# Side-chain replacements in a minibinder against a ribosomal subunit interface protein

The target was a ribosomal subunit interface protein from unclassified Candidatus Peregrinibacteria, possibly a single domain of it.

Target sequence: MLVHTHVTNLTAPEKEQFESYLEKKLDRIRVFIEAHYPDKDTVKMDVHIQKHNKHTAFEFEYVLHLPRVHQPLVTSETKHTITEPMDSATEKMEGRLRRHFKKLTRE

Starting binder: QEYLKESDEEADKEAKTIAKFFRESFKKDGKFDDEDRSWIRSLLYRAEQRGNYAFAIFLIEELYEIVSQ

Co-folded model of the target and the binder:
């Protein structure tokens, strides 16, 4: 899985926290990708995090491009902390991937 | 492809969650400023580009309720 990370308006300590925590969450998604795609480099993930200072809000988003799927899988969450939206968006992505692959195996 | 997209129930929950940030800010300021409008435009633009019209509509409804209080 090829990953591109887009960071907007984070301080250096916030970016370090984000990048460290992100690898743990990406590993969970990689389990699904590597189980279903022999050439994992055909799967592309764009990861976005943006802080909105006025709102004290961390907006996190996955945009996952699967081979032969026309629309990307998008999950997003916004919370007052860095890690909470990452946890929630990862759980959403895992759920959508489980449903997607479960349907494929029944056909 | 439908399971790959956000359901109407998820869209409503997400819209309400995001609206809480704007409600808290509106309570403090009594108005939406350029930062609020910029974030709202970004949210609606992405929803439109992805065809997530349910989220867009629900967010507009929440924002209307905030300013109409």
């Amino acid at each position: 899985m090829l990953v591109h990370t887009h960071v907007t308006n984070l301080t250096a300590p916030e970016k370090e926290q984000f990048e460290s925590y992100l690898e743990k969450k990406l590993d969970r998604i990689r389990v699904f990708i590597e189980a279903h795609y022999p050439d994992k480099d055909t799967v592309k993930m764009d990861v976005h995090i943006q802080k909105h200072n006025k709102h004290t809000a961390f907006e996190f988003e996955y945009v996952l491009h699967l081979p032969r799927v026309h629309q990307p899988l998008v999950t997003s969450e916004t919370k007052h902390t860095i890690t909470e939206p990452m946890d929630s968006a990862t759980e959403k992505m895992e759920g959508r991937l489980r449903r997607h692959f479960k349907k494929l195996t029944r056909e | 492809q439908e399971y790959l997209k956000e359901s109407d129930e998820e869209a409503d929950k997400e819209a309400k969650t995001i609206a809480k940030f704007f409600r808290e800010s509106f309570k403090k300021d009594g108005k939406f400023d350029d930062e609020d409008r910029s974030w709202i435009r970004s949210l609606l633009y992405r929803a439109e580009q992805r065809g997530n019209y349910a989220f867009a509509i629900f967010l507009i409804e929440e924002l209307y309720e905030i300013v109409s209080q």

All structures and binding outcomes below were computed; none was measured.

## Binder contacts around target K54 and the strands

Round 1 combined S25R and L43A. Binder S25 had hydrogen-bonded to target K54, while L43 had only grazed target E59. The predicted effect on binding was strongly negative, and the starting binder remained the parent sequence. The variant could not be placed reliably on the target. Arginine may have been repelled by K54, or alanine may have left helix 2 less well packed.

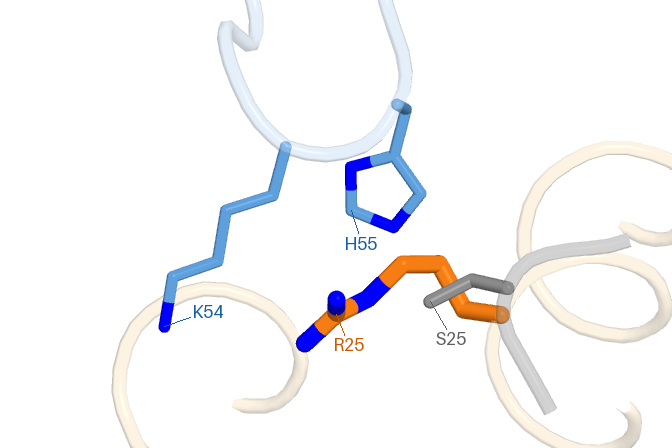
S25R near target K54 and H55, with the old side chain in gray, the new one in orange and target residues in blue. Here and below, any dashes link polar atoms that lie close in one sampled model; only those that persist from model to model count as bonds in the text.

Round 2 paired D33N with R46Y. Binder D33 had packed against target K54 and formed a salt bridge with it, and R46 had bridged to target E59 and E61. Introducing the pair sharply decreased predicted affinity, and it was discarded. No dependable binding mode emerged. Each replacement removed a charge complementary to the target, a likely cause that could not be assigned to either alone.

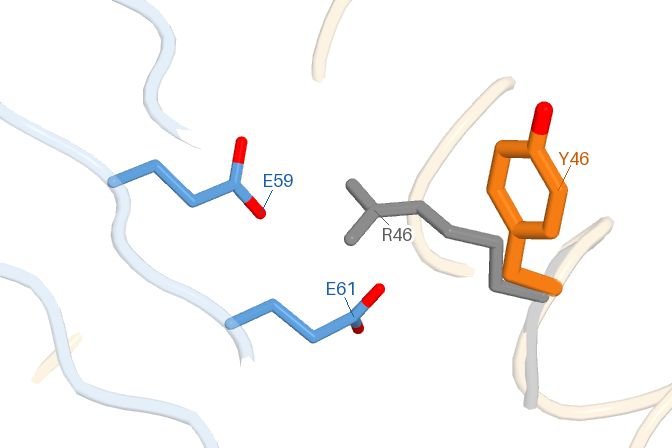
R46Y with target E59 and E61, the variant laid onto the earlier design's pose.

Round 3 tested T17E and D29E. Binder T17 had lightly touched target T78 and K79, and D29 had formed a salt bridge with target K54. Applied to the parent sequence, the pair favored modelled binding, and both were carried forward. E29 kept the bridge, perhaps helped by its longer reach. E17 lay near the like-charged target E77, so the contacts did not readily explain the gain.

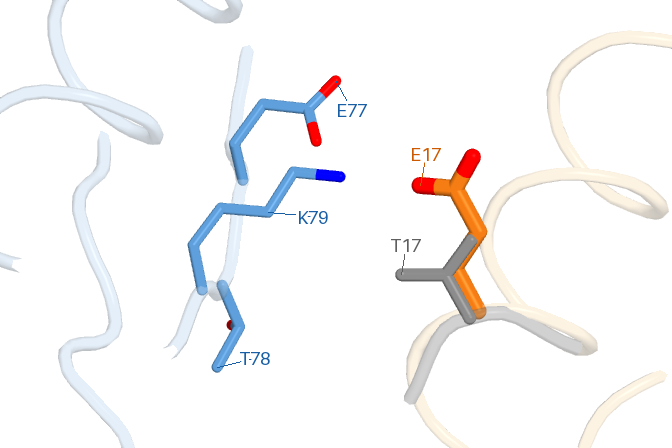
T17E beside target E77, T78 and K79.

Round 4 made F26Y and Y45S, at binder positions in helices 1 and 2 with no persistent target contact. The computed effect on binding was about neutral, and the parent sequence was retained. Neither new residue engaged the target, consistent with tolerance away from the interface.

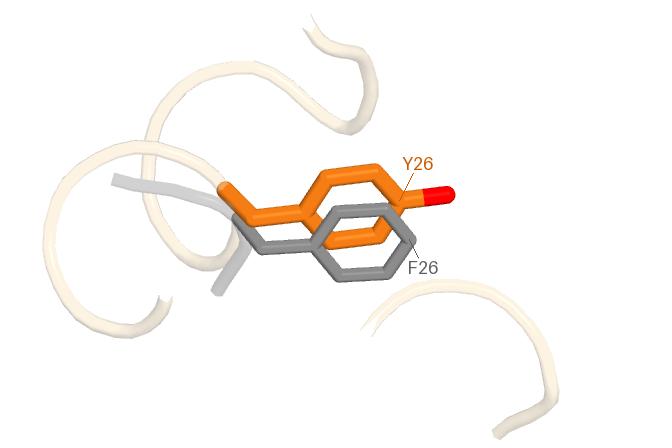
F26Y, with no target residue close enough to be drawn.

## The binder's N-terminal loop and neighboring helices

Round 5 combined Y3F, E6G, E17D and E29R. Binder Y3 had rested on target H100 and K103, E6 had grazed target R96, E17 had lain near target E77, and E29 had bridged to target K54. Introducing the set decreased predicted affinity, and it was not kept. F3 retained only K103, while G6 and D17 resembled their predecessors in contacts. R29 lost the bridge, and binder D36 stopped packing on K54. Charge reversal beside that lysine was a plausible contributor.

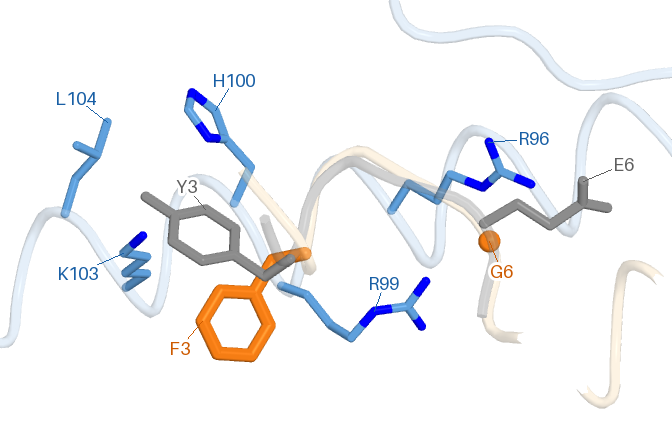
Y3F and E6G near target R96, R99, H100, K103 and L104.

Round 6 paired Y3D with I18Q. Binder Y3 had packed on target H100 and K103, and I18, in helix 1, on target T78. Applied to the parent sequence, the pair strongly disfavored modelled binding and was dropped. D3 packed on K103 and formed a salt bridge with it, while Q18 hydrogen-bonded to the backbone of target S76. These polar contacts may not have compensated for the lost nonpolar packing on T78.

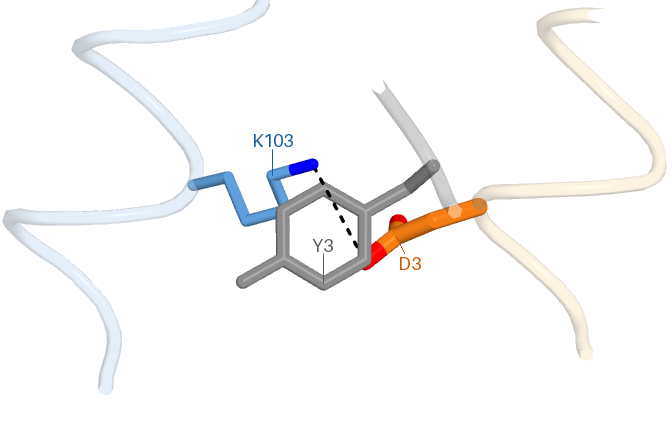
Y3D beside target K103, the old binder laid onto the new pose.

Round 7 tested L4M and E24D. Binder L4 had nestled against target V69, L73 and H100, and E24 had only brushed target H80. The predicted effect on binding was roughly neutral, so the parent sequence stood. M4 reached the same partners, as suited a nonpolar residue of similar size, and D24 gave up only a marginal contact.

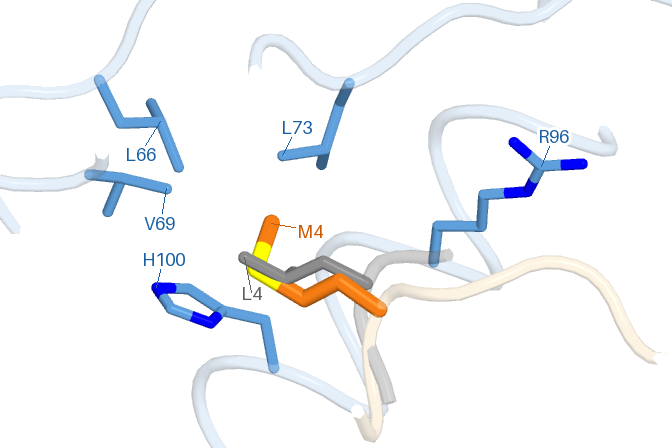
L4M among target L66, V69, L73, R96 and H100.

Round 8 made E6L and E14R. Binder E6 had lain at the edge of target R96, and E14, in helix 1, had formed a salt bridge with target K92. Introducing the pair lowered computed affinity, and neither was retained. L6 remained peripheral, while R14 hydrogen-bonded to target S76 but lost the bridge. A positive charge probably suited this basic part of the target poorly.

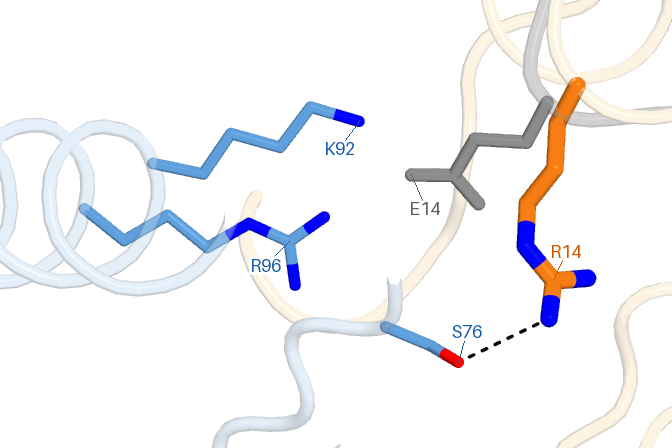
E14R near target S76, K92 and R96.

Round 9 combined Y3L and R50N. Binder Y3 had contacted target H100 and K103, while R50, in helix 2, had bridged to target E61 and packed on target V74. Applied to the parent sequence, the pair disfavored predicted binding and was set aside. L3 kept only K103, and the shorter, uncharged N50 kept only V74. Either the lost H100 contact or the lost salt bridge could have been responsible.

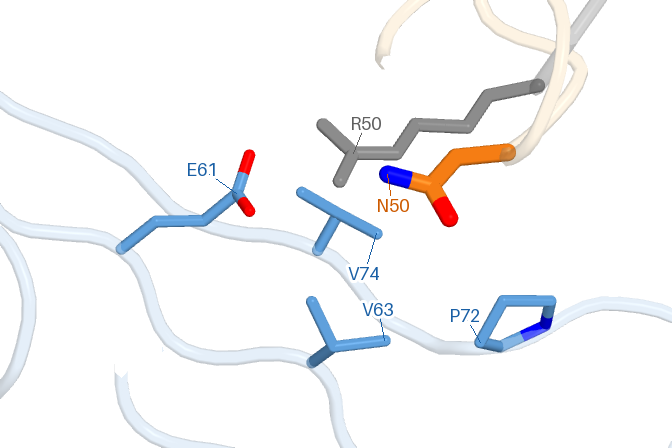
R50N near target E61, V63, P72 and V74.

Round 10 paired L4V with S25N. Binder L4 had packed against target V69, L73 and H100, and in this parent sequence S25 had only skimmed target K54 and H55. The modelled effect on binding was about neutral, and the pair was not adopted. The shorter V4 made no lasting target contact. N25 packed on K54 and H55, while binder D36 lost its packing on K54. Gains and losses may have cancelled, or the L4 contacts may have mattered little.

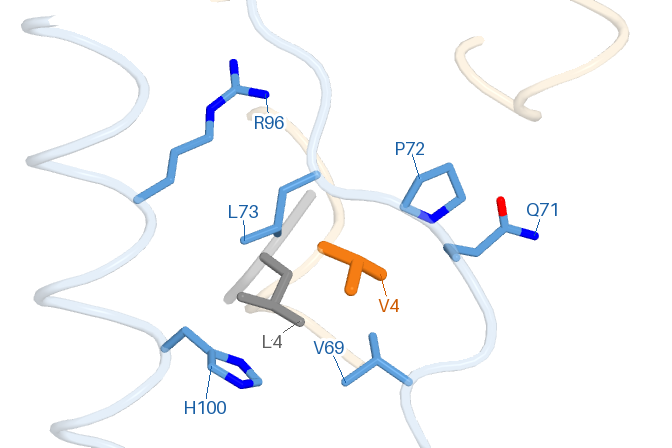
L4V near target V69, Q71, P72, L73, R96 and H100.

## The central strand face and its flanks

Round 11 tested I18V and D36F. Binder I18 had packed on target T78. Binder D36, in helix 2, had packed against target K54, formed a salt bridge with it and hydrogen-bonded to target H55. Introducing the pair greatly decreased predicted affinity, and it was discarded. V18 scarcely reached T78, and F36 only packed on H55, although binder E35 gained a hydrogen bond to the backbone of target N53. Losing the carboxylate and shortening residue 18 were both plausible causes.

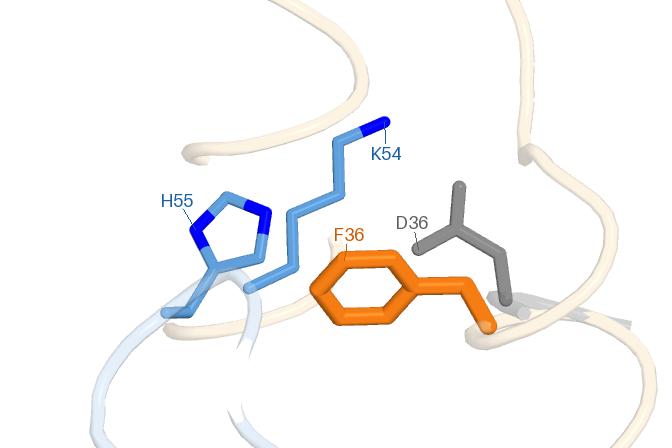
D36F beside target K54 and H55.

Round 12 combined Q1N, Y3D, S7T and R46K. Binder Q1 had grazed target H70, Y3 had packed on target H100 and K103, S7 had lacked a stable contact, and R46 had bridged to target E59 and E61. Applied to the parent sequence, the set favored computed binding, and all four were carried forward. D3 packed on H100 and bridged to K103, K46 preserved the bridges of R46, and N1 and T7 had no lasting partners.

An acid beside the target's basic helix was a plausible but unproven source of the gain. The recurrence of Y3D suggested that the loss in round 6 owed more to I18Q.

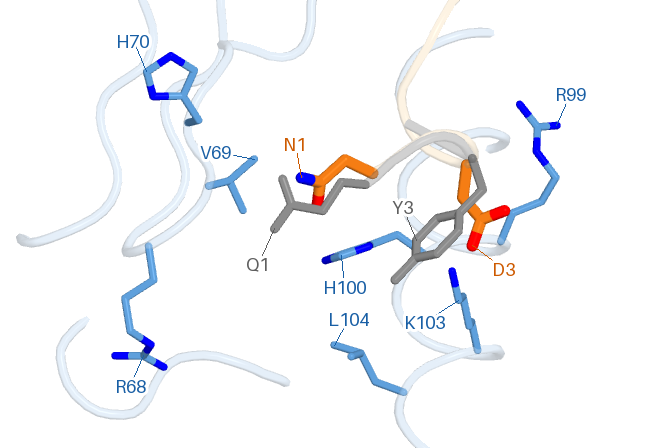
Y3D and Q1N near target R68, V69, H70, R99, H100, K103 and L104.

Round 13 made E10W and W39S. Binder E10 had formed a salt bridge with target R96. Binder W39, in helix 2, had packed across target H52, H55, A57 and T78 and hydrogen-bonded to H52 and E59. The predicted effect on binding was strongly negative, and the parent sequence was kept. No credible placement was found. Serine could hardly have covered the surface occupied by tryptophan, though loss of the E10 charge may also have contributed.

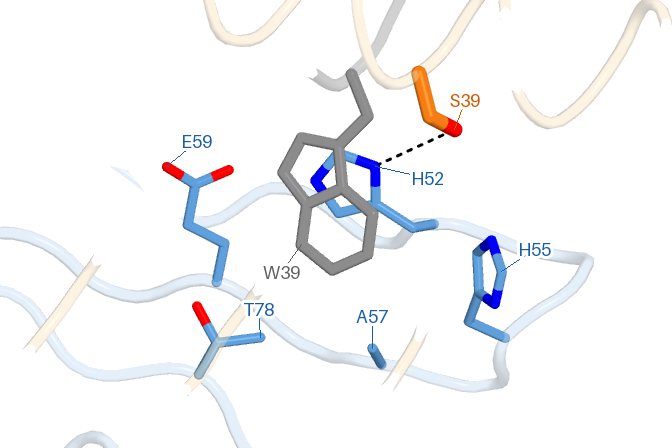
W39S with target H52, H55, A57, E59 and T78.

Round 14 paired D3W with F21Y. Binder D3 had packed on target H100 and bridged to K103, while F21, in helix 1, had lain across target H55, A57, T78, K79 and H80. Introducing the pair decreased modelled affinity, and it was dropped. W3 packed on H100 and K103 without a bridge. Y21 hydrogen-bonded to H55 through its own backbone and to the backbone of T78, but no longer packed on K79. Binder E17 also lost a salt bridge it had made with K79 in the parent sequence. The lost ion pairs may have outweighed the new hydrogen bonds.

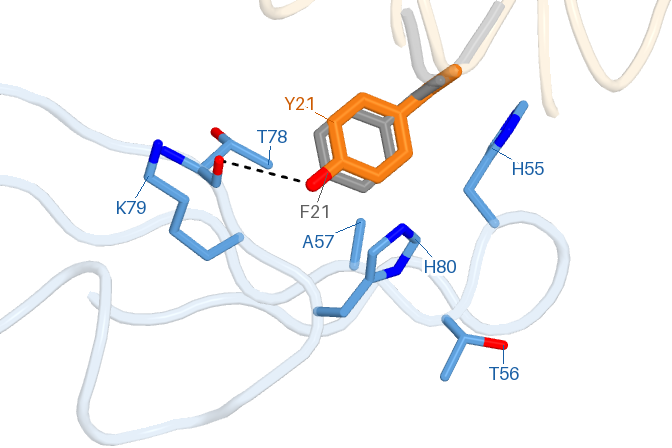
F21Y among target H55, T56, A57, T78, K79 and H80.

Round 15 tested F21L, F22D, L43M and R50L. Binder F21 had covered target H55, A57 and T78 through H80, while F22 and L43 had only brushed target H55 and E59, respectively. Binder R50 had bridged to target E61 and packed on V74. Applied to the parent sequence, the set heavily disfavored predicted binding and was not retained. The binder's position became uncertain. Removing aromatic rings from helix 1 and the charge facing E61 could each have contributed.

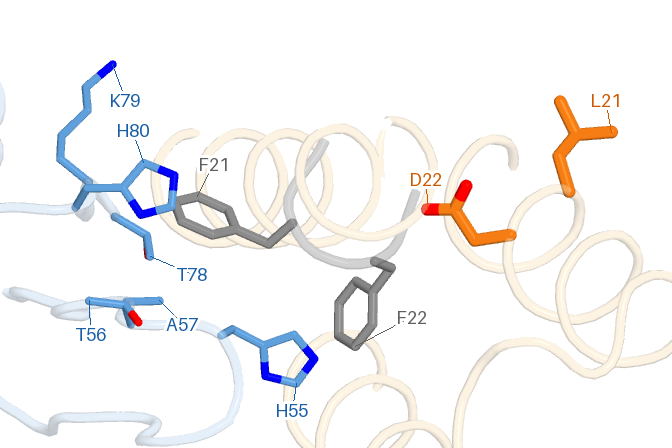
F21L and F22D near target H55, T56, A57, T78, K79 and H80, the variant laid onto the earlier design's pose.

Round 16 made K5R and N52R, both in binder loops. K5 had grazed target R96, and N52 had made no consistent target contact. The computed effect on binding was positive, and both were kept. R5 remained peripheral, whereas R52 hydrogen-bonded to target S76. Binder E14 also gained a hydrogen bond to S76, the L4 backbone gained one to target R96, and D3 packed on target R99, although K46 lost its bridge to target E61. Arginine's reach at position 52 may have helped, but it was not tested alone.

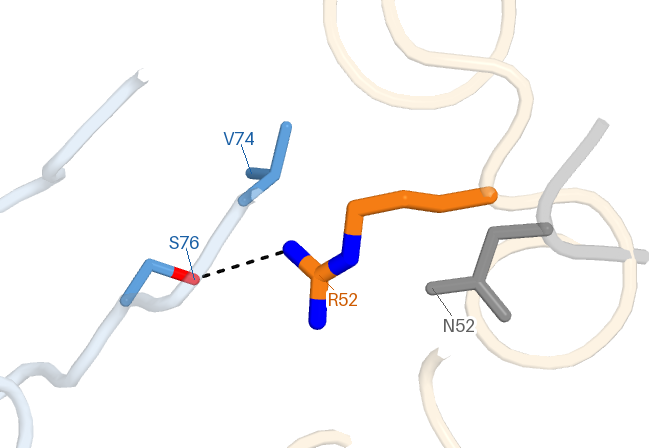
N52R near target V74 and S76.

## What the target wants from a binder

The round 16 design was the best overall and was predicted to bind far better than the starting binder, with a confidently modelled interface. It carried Q1N, Y3D, K5R, S7T, T17E, D29E, R46K and N52R.

Final binder: NEDLRETDEEADKEAKEIAKFFRESFKKEGKFDDEDRSWIRSLLYKAEQRGRYAFAIFLIEELYEIVSQ

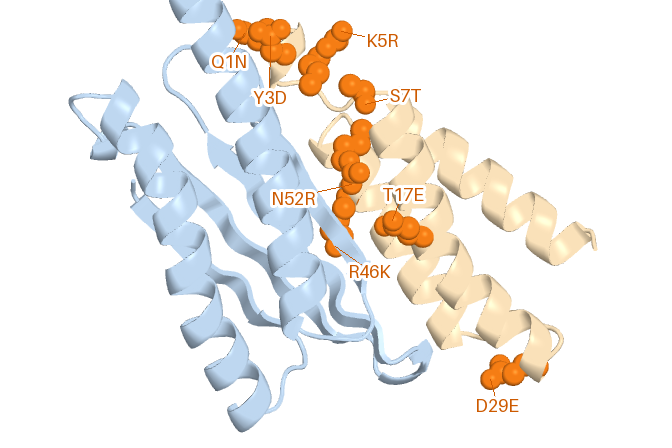
The final complex, with the target in pale blue, the binder in pale orange and side chains that differ from the start as orange spheres.

Because replacements were always made together, preferences at single positions remained inferences. The predictions favored an aromatic center, with binder F21 and W39 covering the target around H55, A57 and T78, and isoleucine retained at binder position 18.

Around that center, they favored complementary charge. Acids at binder positions 29, 33 and 36, joined by E35, engaged target K54, while binder E10, E14 and E17 paired with target R96, K92 and K79. Aspartate suited binder position 3 near target R99, H100 and K103, although its K103 bridge was absent from the final model. Long basic side chains at binder positions 46 and 50 met target E59 and E61, and binder R52 reached target S76. Binder positions 4, 24, 26 and 45 appeared tolerant of the replacements tried.

The predictions argued against placing positive charge beside target K54 or K92, neutralizing the binder's salt-bridging residues, and shrinking its central nonpolar side chains or making them polar.